Substitutions in a minibinder against a Thiothrix Orf3-like protein

The starting design is a three-helix, 71-residue minibinder lying against a plasmid pRiA4b Orf3-like domain-containing protein from Thiothrix. All structures and binding outcomes here are computed predictions, and none comes from an experiment.

Target sequence: MNEIYTLLIELEDGVFRSDASFPIVWKRTVEFNADTTLNMLHNFIQQEVDFDDDHLYEFYAAKKARSKKARQFTCEGTTEEDNRAFWQEHFPDKEYGTAPWIKEPWIREEPLDTPLSQIFPLPTGNFLFYLFDYGDSWRFKIRKTNRKQQFAAEGVEYPRVVGAEGENPKQYPMWDDDEDLDVEE

Starting binder: SNEETIEDIRDLLSLAIENPKNPSTLERILKILADMYRVFEDLGDKEIMERIKIVRLKVRIISRRAKKAQQ

This is the structural model for those sequences.
Amino acid sequence: MNEIYTLLIELEDGVFRSDASFPIVWKRTVEFNADTTLNMLHNFIQQEVDFDDDHLYEFYAAKKARSKKARQFTCEGTTEEDNRAFWQEHFPDKEYGTAPWIKEPWIREEPLDTPLSQIFPLPTGNFLFYLFDYGDSWRFKIRKTNRKQQFAAEGVEYPRVVGAEGENPKQYPMWDDDEDLDVEE
Amino acid sequence: SNEETIEDIRDLLSLAIENPKNPSTLERILKILADMYRVFEDLGDKEIMERIKIVRLKVRIISRRAKKAQQ
Repeated sequence: MNEIYTLLIELEDGVFRSDASFPIVWKRTVEFNADTTLNMLHNFIQQEVDFDDDHLYEFYAAKKARSKKARQFTCEGTTEEDNRAFWQEHFPDKEYGTAPWIKEPWIREEPLDTPLSQIFPLPTGNFLFYLFDYGDSWRFKIRKTNRKQQFAAEGVEYPRVVGAEGENPKQYPMWDDDEDLDVEE
Repeated sequence: SNEETIEDIRDLLSLAIENPKNPSTLERILKILADMYRVFEDLGDKEIMERIKIVRLKVRIISRRAKKAQQ
């Protein structure tokens, strides 16, 4: 019997938040199989928000969007080991592991094939965050809303959207306006 | 030290400028800059936060140009 997690997914932050075309509200309430992985959740959010799935991303659990005390869910390209390898390749004369901006070593890095059933429930006051695009910082807050245990209904396909608020943002507002900016030091 | 961090930020920008057509490299730089920002935001170091923000903006522009050029 497949357990169902109902998640509220909210666009919370992005570099274009003050842009007049940035939506004030974007929310989706979605029923997922509890064995849905974070990779599958990423794919769902990209399709639902109508983005191109063309950037690095991660998930993390935290009290707030920018808390350092998070479980972190990463894949190839976004792990701490990937940061170290990139640094050593490009700055071989610099030491990586002792700089004050290195993530705390006790933050667990967990894989993106982690199912929702191994993530929820979160500690009180914590949310799951989805960060897409490290340049534009599209950040979604995700919480499980169903208090009673739910099970998959016969004949129903999942994931199933059961609530929607707000229009999709443009992924690249003002794309052409950036072409003439000076990026030199 | 703050001096080492400022040097790291400058080196990341220089690397981005040297790789203006490599979206993968530019995204990795943006990832590291985002990680740096979170640390100094938690510490409340506004000077370092501002320096990181400026470089993130510059690298983001380079990255968008690189991605657009590959269309």

Binder helices 1 and 2 cover the target's aromatic patch of F86, W87, F91 and W101. Helix 2 also reaches target H55 and Y134, while helix 3 lays basic side chains along the target's acidic tail. Each mutant is compared with the parent sequence, the best design up to that point. Substitutions are always in the binder.

1. Is a mutant with L to F at position 13, R to L at position 28 and I to L at position 61 predicted to lose affinity? Yes, predicted affinity falls. In helix 1, F13 gives up the contact with target E185. In helix 2, L28 still meets target F86 but cannot make arginine's hydrogen bonds to the target backbone at G77 and D82. In helix 3, L61 leaves target L181 and V183 for W175. Any of these could contribute.

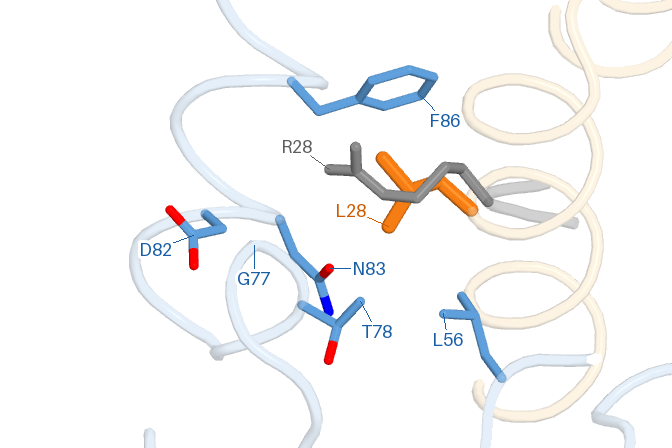
R to L at position 28, with the old side chain gray, the new one orange, and target residues including G77, D82 and F86 blue. Each close-up shows one of several predicted models, with close polar atoms joined by dashes; the discussion ignores those that don't recur across predictions.

2. Would D to N at position 35, K to H at position 58 and I to S at position 62 be expected to raise or lower binding? Lower it, most likely. N35 escapes the nearby negative charges of target E58 and E80 but loses the hydrogen bond to N83. Neither H58 nor the small, polar S62 holds target V183, and the binder shifts, suggesting that helix 3 has lost an anchor.

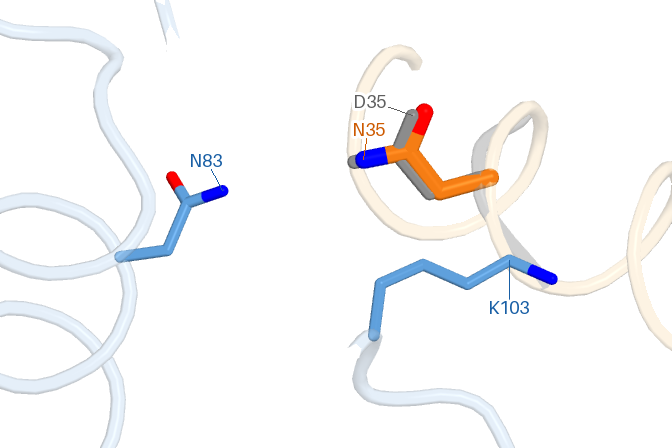
D to N at position 35, with target N83 and K103.

3. Would E to D at position 27 with F to L at position 40 be a predicted gain or loss? A gain. The shorter D27 keeps its hydrogen bond to target H55 but no longer bonds to the L56 backbone. L40 stays against target W101 and leaves P100. The contacts do not explain the improvement. This mutant becomes the parent sequence.

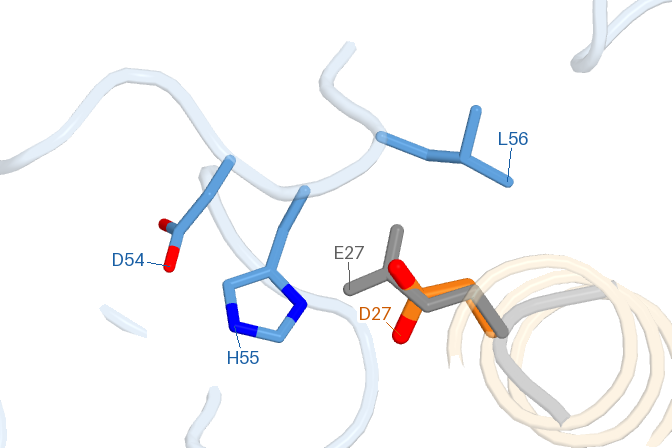
E to D at position 27, with target D54, H55 and L56.

4. Do S to Y at position 1 and I to M at position 62 make the modelled association less stable? Yes, much less stable. The binder's first residue only grazes target P100 in either form. M62 loses target V183, as do binder K58 and I61, so a loosened hold on the tail is the likelier cause.

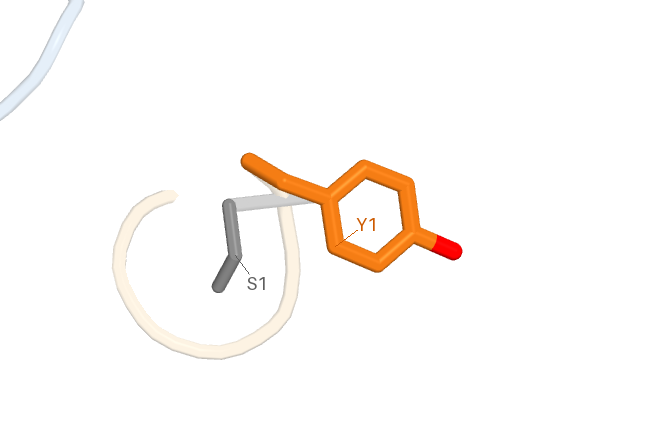
S to Y at position 1, with no target residue near enough to draw.

5. Is affinity predicted to drop with R to F at position 28 and R to H at position 64? No, predicted affinity is about the same. F28 trades backbone hydrogen bonds for a ring lying against target D82, N83 and F86. H64 gives up a salt bridge to target D178 and hydrogen-bonds to D136. The new contacts may offset the old, and the parent sequence stays.

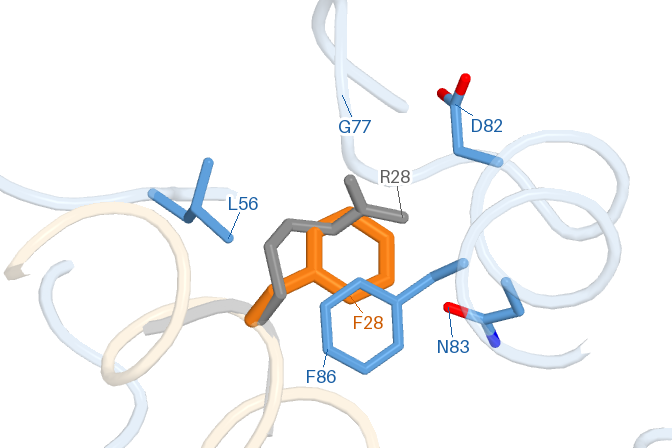
R to F at position 28, with target residues including D82, N83 and F86.

6. Should I to T at position 32, R to Q at position 38 and K to Y at position 58 raise or lower modelled binding? They most likely lower it. Q38 replaces a repulsion from target K69 with a hydrogen bond. However, the smaller, more polar T32 keeps target W101 but loses F86, and Y58 lets go of V183. Those losses plausibly outweigh the relief.

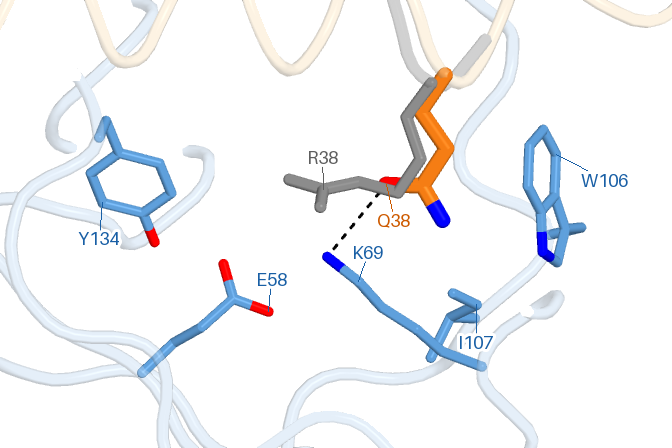
R to Q at position 38, with target residues including E58 and K69.

7. Is the combination of I to T at position 29, L to Y at position 40 and R to K at position 56 a computed gain or loss? A gain. T29 only skims target F86, where isoleucine rested firmly, and Y40 keeps the contact with W101. K56 hydrogen-bonds to the backbone of target Y134, which arginine hardly reached in the parent sequence. Binder K58 also bonds to the target's E184 backbone. These bonds may help, though no substitution is isolated. All three carry forward in the new parent sequence.

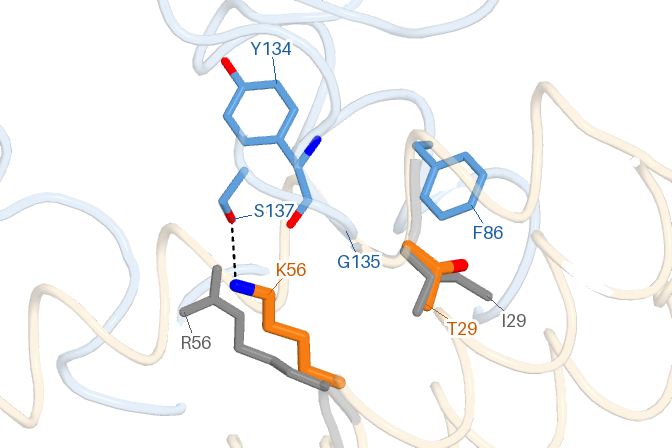
R to K at position 56 and I to T at position 29, with target F86, Y134, G135 and S137.

8. Does D to N at both positions 8 and 27 make the predicted complex less stable? No, its computed stability is about the same. N8 turns the salt bridge with target K94 into a hydrogen bond and loses the bond to W101. N27 keeps target H55 and adds a bond to the D54 backbone. Neutral amides appear tolerable together, but they are not carried forward.

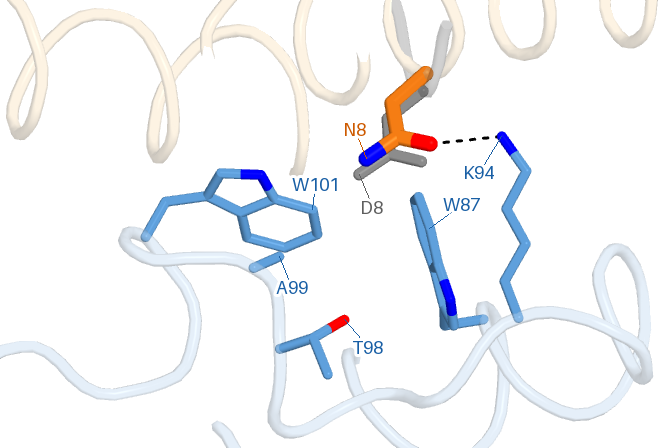
D to N at position 8, with target residues including W87, K94 and W101.

9. Does the mutant with T to I at position 25 and D to E at position 27 lose predicted affinity? Yes, it is predicted to bind less well. In helix 2, I25 adds target H90 to its F86 contact. The longer E27 regains the bond to the target's L56 backbone but brings its charge near D133. Repulsion may contribute, although D27 also sat near that residue in an earlier parent sequence.

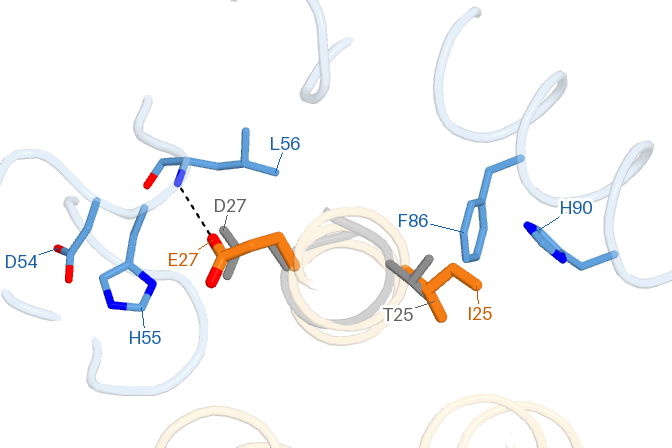
D to E at position 27 and T to I at position 25, with target residues including H55, L56, F86 and H90.

10. Would K to N at both positions 56 and 58 be expected to raise or lower binding? Lower it, most likely. N56 loses the bond to the target's Y134 backbone, and N58 holds neither V183 nor E184. Asparagine probably lacks the reach, and it offers this acidic surface no positive charge.

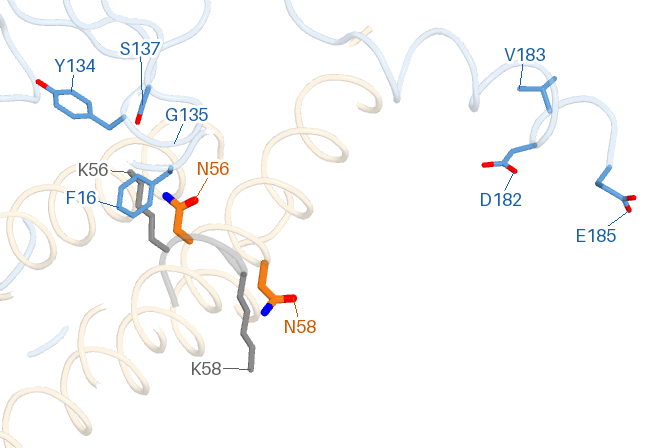
K to N at positions 56 and 58, with target residues including Y134 and V183.

11. Would D to W at position 11 with K to R at position 58 be a gain or a loss for predicted binding? A loss. W11 still touches target F91 but cannot form the salt bridge with K94. R58 keeps its charge yet loses target V183 and E184, suggesting that charge alone does not secure this contact.

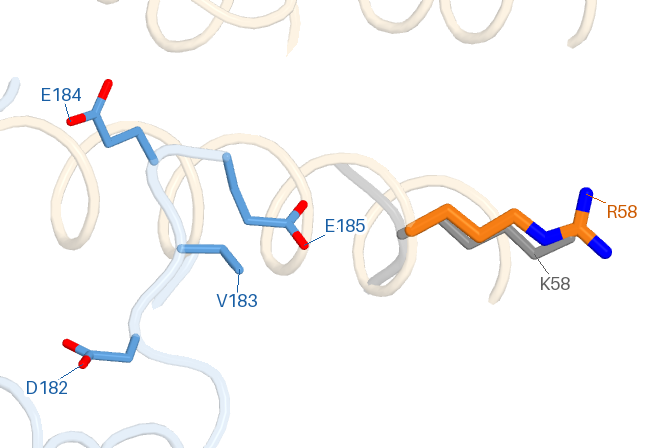
K to R at position 58, with target D182, V183, E184 and E185.

12. Is the modelled association less stable with R to D at position 38 and K to M at position 58? Yes, it is predicted to weaken. D38 converts repulsion from target K69 into a salt bridge. M58 resembles lysine in length but lacks its hydrogen-bonding amine, and it loses target V183 and E184. That loss may mask any benefit at position 38.

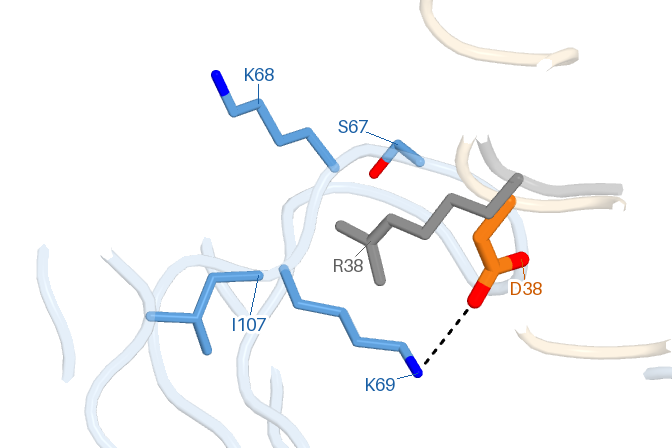
R to D at position 38, with target S67, K68, K69 and I107.

13. Are R to K at position 28 and I to F at position 62 predicted to cost affinity? Yes, computed affinity is lost. K28 keeps target F86 and adds L56, whereas F62 loses V183. With serine and methionine also missing that contact, isoleucine's compact, branched shape may be what fits.

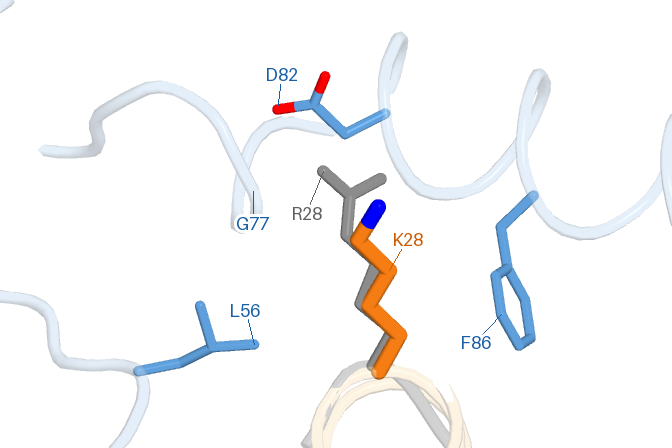
R to K at position 28, with target L56, G77, D82 and F86.

14. Would L to F at position 30 and R to K at position 60 raise or lower predicted binding? Lower it, most likely. F30 covers target Y134 and G135 as leucine did. K60 retains only target G135, losing V15 and the D136 salt bridge. Arginine's longer, broader side chain probably suits this loop better.

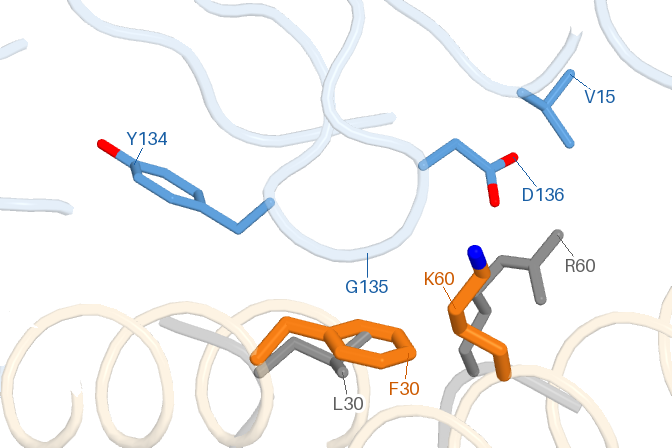
R to K at position 60 and L to F at position 30, with target V15, Y134, G135 and D136.

15. Would T to V at position 5 with D to L at position 35 be a modelled gain or loss? Neither one. Position 5 stays peripheral, brushing target P100 instead of W101. L35 gives up the hydrogen bond to target N83 but avoids the charge of E80 and rests against W101, plausibly an even trade. The parent sequence stays.

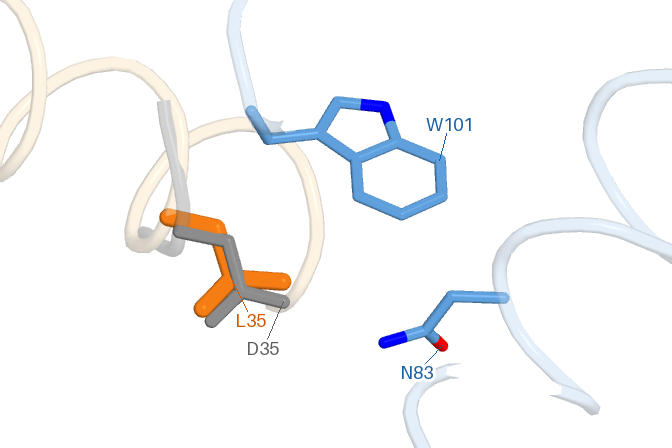
D to L at position 35, with target N83 and W101.

The best design overall is mutant 7, which carries D27, T29, Y40 and K56. It is predicted to bind far better than the starting design, with a confidently modelled interface.

Final binder: SNEETIEDIRDLLSLAIENPKNPSTLDRTLKILADMYRVYEDLGDKEIMERIKIVKLKVRIISRRAKKAQQ

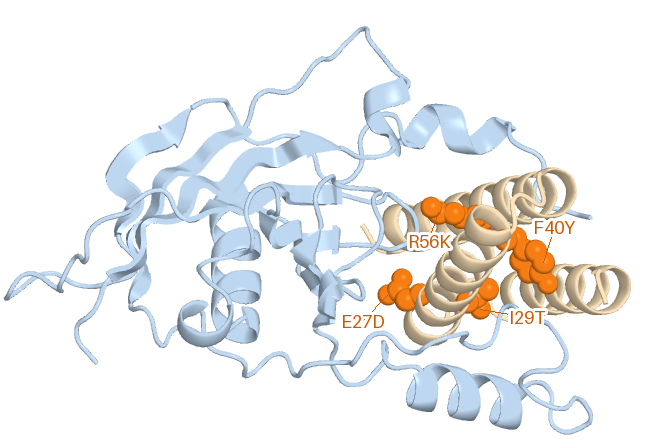
The final complex, with the target pale blue, the binder pale orange and side chains that differ from the start as orange spheres.

The predictions favor hydrophobic cover for the target's aromatic patch, supplied by binder L12, L15, I32, M36 and V39 together with Y40. At its edge they favor keeping binder D11 paired with target K94, and a short D or N at position 27 beside target H55. Along the target's Y134 loop and acidic tail, they favor long basic side chains: binder K56, R60, R64, R65, K67 and K68, although a mutant with H64 holds level.

The clearest preference is for binder K58 and I62 against target V183, with I61 alongside. Every replacement at position 58 or 62 loses that contact and occurs in a mutant with weaker predicted binding, though none is tested alone. The predictions argue against disturbing this anchor, and more tentatively against a small polar residue at position 32 or lysine at position 60.